# Tuning an antibody Fv against a reverse transcriptase-like protein

The target, a reverse transcriptase-like protein from Nostocaceae: MHYYSHPGFNHISSSQVTVYCYAISKKNPGWSIAATYNLDRKILATTRQYLGDVPKNIAEYHSIILGLKKSQELNFRNVMLCSNNLRVINQLQGFGEVDDLALMPLYHQVILLLSRFQFYKLEYRSWSEMKVMFSTILDMTEK

The starting Fv: VH: EVQLQQSGPELVQPGASVKISCKTSGYTFEYSPIHWVKQSHGKSLEWIGGIRPLLRQPSYKQSFKDKATLTVDKSSSTAYMELNSLTSEDSAVYYCATRSHKYWGQGTLVTVSA VL: DILLTQSPAILSVSPGERVSFSCRASQSVSQPRHWFQQRINGSPRLLIEYTKPLSSGIPSRFSGSGSGTDFTLTINSVESEDIADYYCQQGYQGGATFGSGTKLEIK

Folding the sequences together gives this model.
């Protein structure tokens, strides 16, 4: 089973993307990154944002915001969002609490961004599965 | 403080419909999911469905998709569940819960009389 | 759909004993396991999100563990206020499933 296609998702539209989101960890995350792929597994965009010294969950939420905003910019109506942060995925799926006051505005922003898509799917992926999706970004991210 | 206040008990005849309300306060209504759960007397909890108000697309357990209809009213921060074509099998306590099921309403007893 | 099987249906223990509640999923799961307590005439109460107790309002004697298809709720030293039904839950996007429940009795 490949993580790039999902039978239920394909019933809705051919206008879909898969977004892989990650915070690069080097002691404290310095960067949030996202990679956007089409159905043919071709990369459409990579985005990154330097955040400095912030907690990893903050950086993870920012990576999701980057990916969703880029997908909306590219005019896709259907998105599959992939992350290796199970806690964040559970929070966004409605089965994890967001008690941290610093996370709450970011959580609200992600929910608002998701509301602008026709359909969305949230998926956990292990780092080994996601790592290959970032190979170009990881090689190019020096700051 | 997060609170969920459900409408009072219902005694209804078979074939009727009932609409249960769940008025919420103490959190940002539109961003968090509302879940509905059935508990027949002496039995386990059964998830019926859920809705996140901002997204307005409800999800249902397959066995309830023709039984229950979930809606929200954002202006009053209230969620609703309508149960149609009631039978004695629908007699139960119905709960609303929000977020990760951390906060629960007090339950609404529905009794379908023979 | 994922089925959650709880066993046994009834646990009878003495005050102060350590007790464990078993929950088995029909499929291997990567998501956290939730546990709920329901006292007689009460609404369900979330005890465990993930494998750890919630930080506020839940006594430290409650803990969760497990991986794959098997997960466990443990009470280190049972108190009389712990008399209740206990349910496990698995949530996912677009759905959730509750276990069959285990009743805790104190001798």
């Amino acid at each position: 089973m490949h993580y790039y296609s999902h039978p239920g998702f394909n019933h809705i539209s051919s206008s879909q993307v898969t977004v892989y989101c990650y915070a690069i960890s080097k002691k404290n995350p310095g960067w949030s990154i996202a990679a956007t792929y089409n159905l043919d597994r071709k990369i459409l965009a990579t985005t990154r944002q330097y955040l400095g010294d912030v907690p990893k969950n903050i950086a993870e939420y920012h990576s999701i915001i980057l990916g969703l905003k880029k997908s909306q910019e590219l005019n896709f109506r259907n998105v599959m969002l992939c992350s290796n942060n199970l806690r964040v995925i559970n929070q966004l799926q409605g089965f994890g609490e967001v008690d941290d006051l610093a996370l709450m505005p970011l959580y609200h922003q992600v929910i608002l961004l998701l509301s602008r898509f026709q359909f969305y799917k949230l998926e956990y992926r292990s780092w080994s599965e996601m790592k290959v999706m970032f190979s170009t970004i990881l090689d190019m991210t020096e700051k | 403080e997060v609170q969920l206040q459900q409408s009072g008990p219902e005694l209804v005849q078979p074939g009727a419909s009932v609409k249960i309300s769940c008025k919420t306060s103490g959190y940002t209504f539109e961003y968090s999911p509302i879940h509905w759960v059935k508990q027949s007397h002496g039995k386990s909890l059964e998830w019926i469905g859920g809705i996140r108000p901002l997204l307005r697309q409800p999800s249902y357990k397959q066995s309830f998709k023709d039984k229950a209809t979930l809606t929200v009213d954002k202006s009053s921060s209230t969620a609703y569940m309508e149960l149609n074509s009631l039978t004695s099998e629908d007699s139960a306590v119905y709960y609303c819960a929000t977020r990760s099921h951390k906060y629960w309403g007090q339950g609404t007893l529905v009794t379908v009389s023979a | 759909d994922i089925l959650l099987t709880q066993s046994p249906a009834i646990l009878s223990v003495s005050p102060g004993e350590r007790v464990s509640f078993s929950c088995r999923a029909s499929q291997s799961v990567s998501q956290p396991r939730h546990w709920f307590q329901q006292r007689i005439n009460g609404s369900p109460r979330l005890l465990i999100e993930y494998t750890k107790p919630l930080s506020s309002g839940i006594p430290s004697r409650f803990s969760g563990s497990g991986s794959g298809t098997d997960f466990t709720l443990t009470i280190n030293s049972v108190e009389s206020e712990d008399i209740a039904d206990y349910y496990c839950q698995q949530g996912y996007q677009g759905g959730a499933t509750f276990g069959s429940g285990t009743k805790l009795e104190i001798k």

The site comprised a helical stretch around Asn90, the Gly94–Asp99 loop, a helix carrying Tyr107 through Ser115, and a strand bearing Tyr120. Binder residues are marked heavy or light, and unmarked residues are the target's; numbering is sequential along each chain. Nothing was assayed: all structures and binding effects were computed.

## Heavy T28N + Y31W + P33V + L55I

As a result of these replacements, predicted affinity roughly held, and the starting design remained the current lead. Heavy Trp31 gave up a backbone hydrogen bond to Tyr107 and packing on Ile111 but reached Leu101 and Met104. Heavy Ile55 traded Ser115 and Tyr120 for Ile111, while heavy Asn28 left His108 and heavy Val33 only grazed Gly94. Gains and losses apparently balanced.

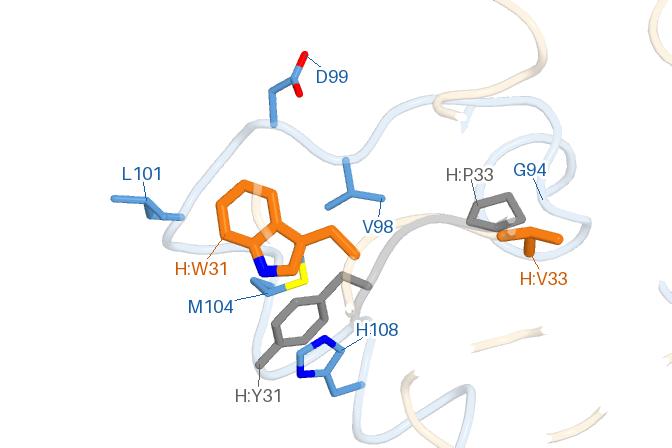
Heavy Y31W + P33V near Gly94, Leu101, Met104 and His108, with old side chains gray, new ones orange and target residues blue. Only one of the repeated predictions is pictured each time, with dashes for its possible hydrogen bonds; a bond that most other predictions lack is treated as absent in the text.

## Heavy L54D + S100A

This mutant was expected to bind less avidly than the current lead. Heavy Leu54 had rested on Ile111, Leu112 and Ser115; aspartate barely reached Ile111, probably because a charge suits that greasy surface poorly. Heavy Ala100 also lost the serine's hydrogen bonds to Glu97.

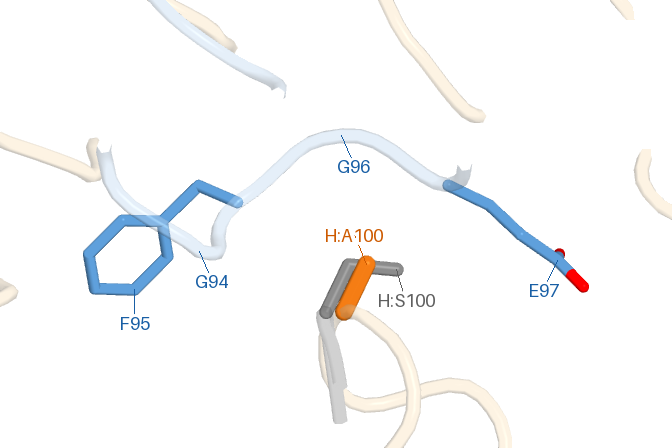
Heavy S100A beside Gly94, Phe95, Gly96 and Glu97.

## Heavy S100M + light Y50L

This variant was predicted to leave the Fv less able to bind. Heavy Met100 still packed along Phe95–Glu97 but made no hydrogen bonds, and light Leu50 exchanged Arg87 for Leu86. Bulk against the loop or loss of the aromatic ring may have been responsible.

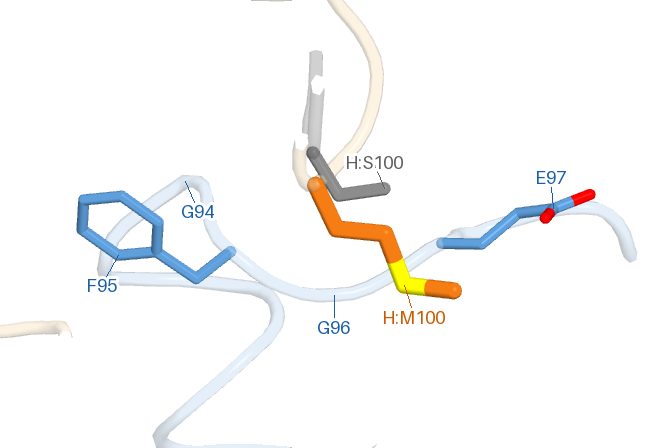
Heavy S100M beside Phe95, Gly96 and Glu97.

## Heavy P33T + R52W + S100H + light Y50T

With these replacements, the modelled Fv bound far more loosely. No reliable pose emerged, so the new contacts could not be read. Heavy Arg52 had hydrogen-bonded to Tyr107 and the Leu92 backbone, a role tryptophan would struggle to fill, though any of the changes could have contributed.

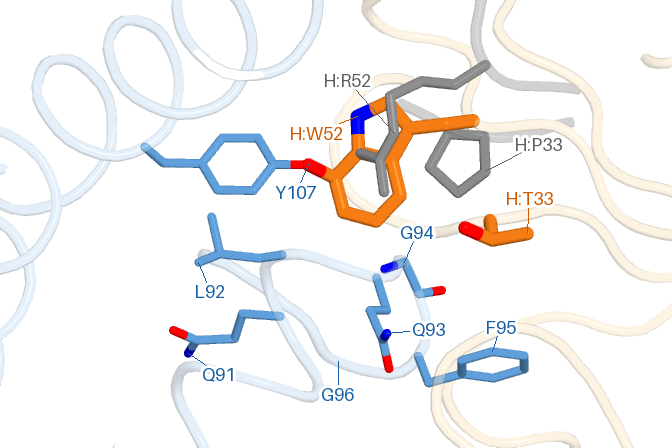
Heavy R52W + P33T near Leu92, Gly94 and Tyr107.

## Heavy P58I

Predicted affinity increased, and this design became the current lead. Neither residue made steady contact with the target, so the effect was presumably indirect, perhaps from freeing the CDR-H2 backbone. Heavy Leu55 gained packing on Ile111 and Leu114, while heavy Arg52 shifted from Tyr107 and Ile111 toward Gln93.

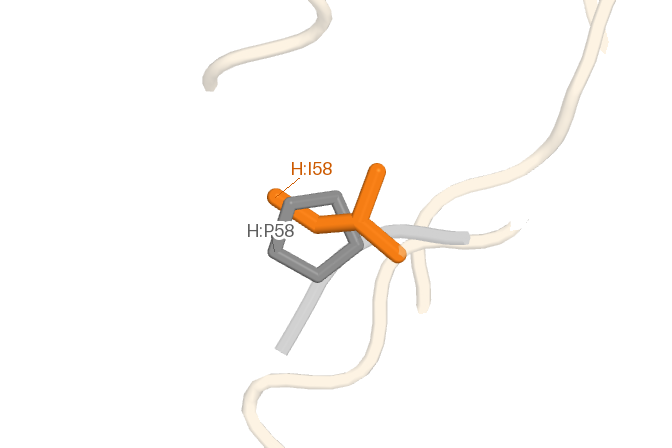
Heavy P58I, with no target residue close enough to draw.

## Heavy P33S + R52K

This mutant was expected to bind far less avidly than the current lead. Heavy Arg52 had hydrogen-bonded to the backbones of both Leu92 and Gln93; lysine retained only Leu92. Heavy Ser33 also lost the proline's packing on Gly94. A forked guanidinium probably bridges neighbouring carbonyls better than an amine, although that replacement was not isolated.

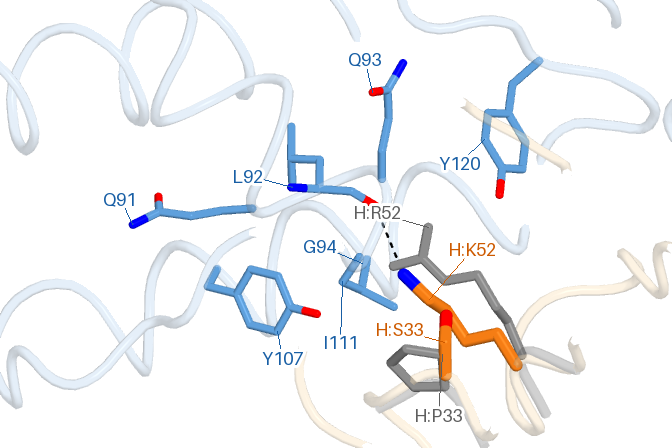
Heavy R52K + P33S near Leu92, Gln93 and Gly94.

## Heavy S32Y + light S30H

This variant was predicted to leave the Fv better able to bind, and became the current lead. Heavy Ser32 had made no steady contact, whereas tyrosine packed on Tyr107 and hydrogen-bonded to His108. Light His30 kept Leu86 and added Tyr124. Both rings plausibly covered surface that serine could not reach.

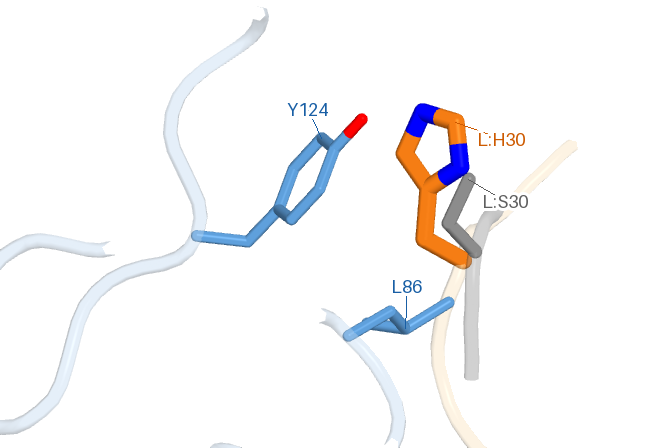
Light S30H beside Leu86 and Tyr124.

## Heavy Y31R + L55M + R99N + H101R

With these replacements, the modelled Fv bound far more loosely. Heavy Arg31 lost the tyrosine's packing on His108 and Ile111, heavy Met55 let go of Ile111 and Leu114, and heavy Asn99 forfeited the Glu97 salt bridge. Heavy Arg101 still lay against Phe95. Losses on both helix and loop probably added up.

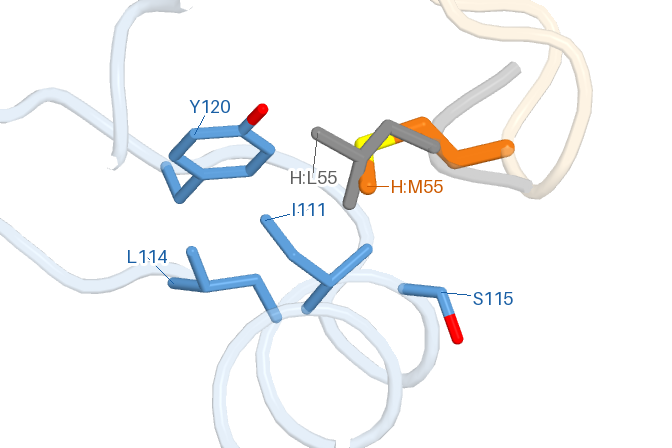
Heavy L55M near Ile111, Leu114, Ser115 and Tyr120.

## Heavy Q57V

Predicted affinity roughly held, and the current lead stayed. Glutamine had packed on Tyr120 and hydrogen-bonded to it, whereas valine scarcely touched it, suggesting that this contact was worth little.

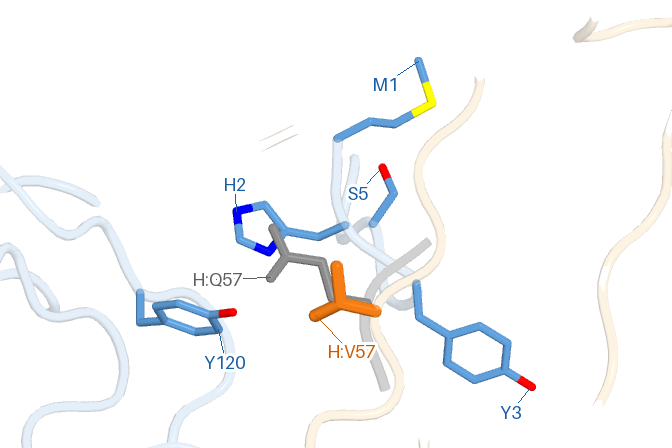
Heavy Q57V near Tyr120 and the target's N-terminal residues.

## Heavy Q57N + S59V + R99V + light E49R

This mutant was expected to bind less avidly than the current lead. Light Arg49 formed salt bridges with Glu97 and Asp99, but heavy Val99 lost the arginine's packing and salt bridge with Glu97. Heavy Asn57 kept the Tyr120 hydrogen bond, and heavy Val59 made no steady contact. The new charge pairs apparently did not cover the losses.

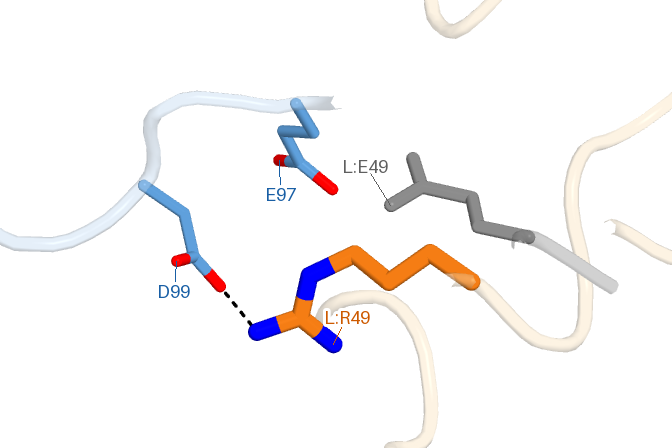
Light E49R beside Glu97 and Asp99.

## Heavy Y31F + Q57K + S100G + light G91T

This variant was predicted to leave the Fv better able to bind, and became the current lead. The pose shifted. Heavy Phe31 kept the tyrosine's contacts and added Leu112, while light Thr91, replacing a glycine that only brushed Phe95, packed on it and hydrogen-bonded to Asn90. Heavy Lys57 retained Tyr120 packing without the hydrogen bond.

Heavy Gly100 surrendered the serine's hydrogen bonds but perhaps made room, as heavy Trp47 now reached Phe95 and heavy His35 bonded to the Gly94 backbone. No single replacement could be credited.

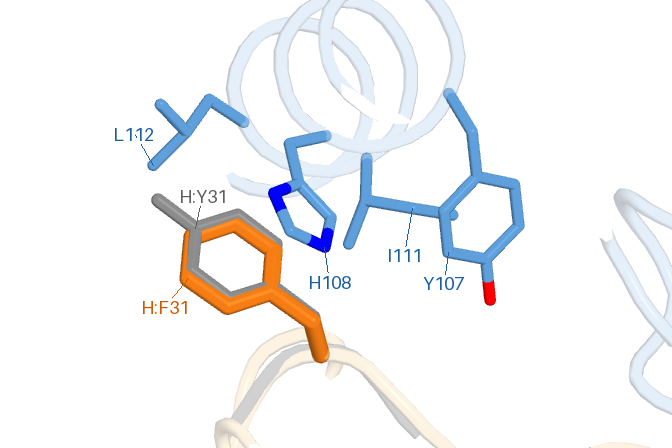
Heavy Y31F against Tyr107, His108, Ile111 and Leu112.

## Heavy F31T + L54I + light P32E + Y50R

With these replacements, the modelled Fv bound more loosely. Heavy Thr31 gained a hydrogen bond to His108 but lost Leu112, and heavy Ile54 only skimmed the patch leucine had packed on. Light Arg50 lost Asn90 and put a positive charge beside Arg87, probably a repulsive pairing. Light Glu32 kept the proline's contacts.

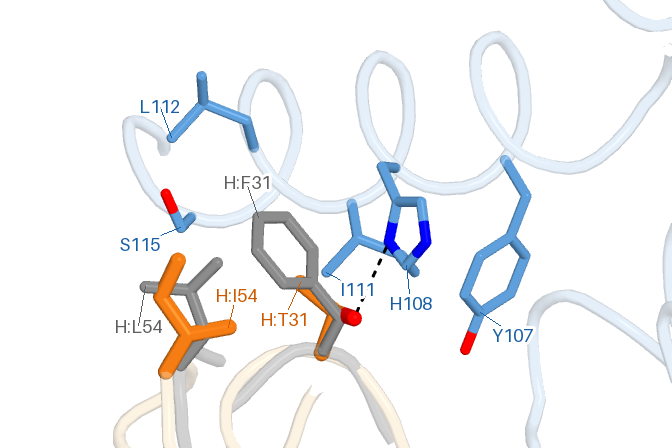
Heavy F31T + L54I near His108, Ile111, Leu112 and Ser115.

## Light G95Y

Predicted affinity was essentially unchanged, and the current lead stayed. Like glycine, tyrosine only grazed Phe95, so the added ring apparently found little to grip.

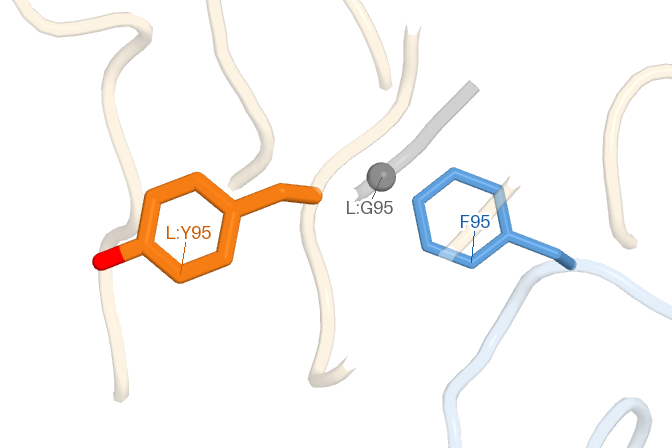
Light G95Y near Phe95.

## Heavy P33T + light P32M + G95F + A96S

This mutant was expected to bind much as the current lead did, and was not kept. Light Met32 added Arg87 and light Ser96 packed on Phe95, which light Phe95 hardly touched. Heavy Thr33 preserved the Gly94 contact, suggesting that threonine had not been the main trouble in the earlier design containing it.

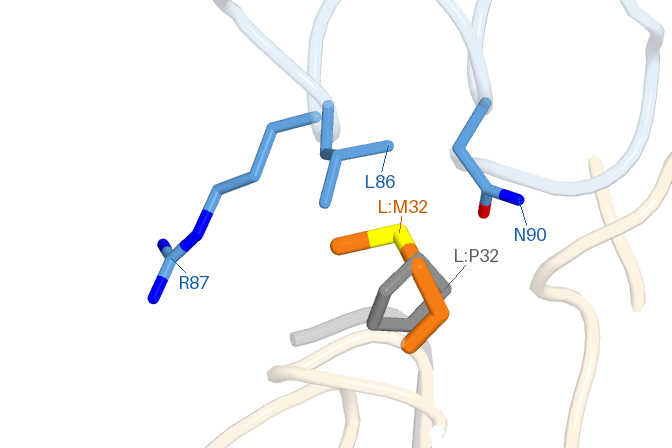
Light P32M beside Leu86, Arg87 and Asn90.

## Light Q31D

This variant was predicted to leave the Fv about as able to bind, and was not kept. Glutamine had only brushed Leu86, while aspartate formed a salt bridge with Arg87. The cost of desolvating the charges may have cancelled the gain.

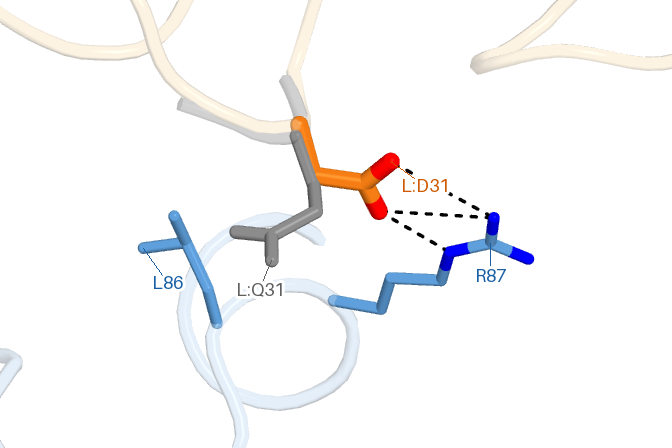
Light Q31D near Leu86 and Arg87.

## The overall best design

The best design combined heavy Y31F + S32Y + Q57K + P58I + S100G with light S30H + G91T. It had a confidently modelled interface and was predicted to bind far better than the starting Fv.

Its sequence: VH: EVQLQQSGPELVQPGASVKISCKTSGYTFEFYPIHWVKQSHGKSLEWIGGIRPLLRKISYKQSFKDKATLTVDKSSSTAYMELNSLTSEDSAVYYCATRGHKYWGQGTLVTVSA VL: DILLTQSPAILSVSPGERVSFSCRASQSVHQPRHWFQQRINGSPRLLIEYTKPLSSGIPSRFSGSGSGTDFTLTINSVESEDIADYYCQQTYQGGATFGSGTKLEIK

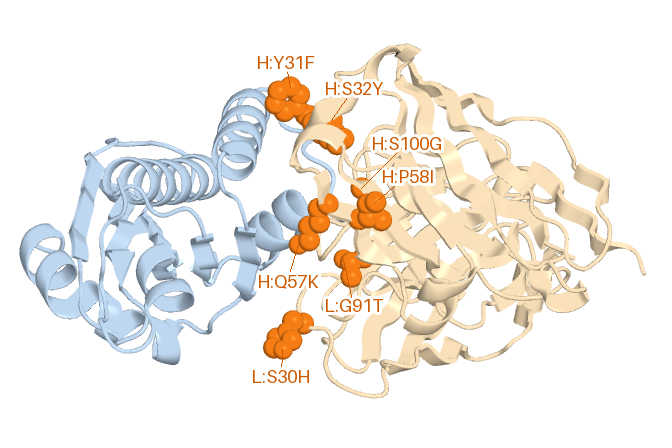
The final complex, with the target pale blue, the binder pale orange and side chains that differ from the start as orange spheres.

## What this target wants

On the Tyr107–Ser115 helix, the predictions favored aromatic rings at heavy 31 and 32 and leucines at heavy 54 and 55, supported indirectly by heavy Ile58. They favored heavy Arg52 for the Leu92 and Gln93 backbones and heavy Arg99 for Glu97. Phe95 was best accommodated by heavy His35, Trp47 and His101 together with light Thr91, with glycine at heavy 100. Around Leu86–Asn90, the preferred combination included light His30, Tyr50 and Thr91.

Heavy 57 and light 31 and 95 looked permissive, and extra salt bridges did not guarantee a gain. Although the evidence came from combined replacements, the predictions argued against losing heavy Arg52 or Arg99, placing charge on the hydrophobic helix face, adding bulk at heavy 100, or setting a positive side chain beside Arg87.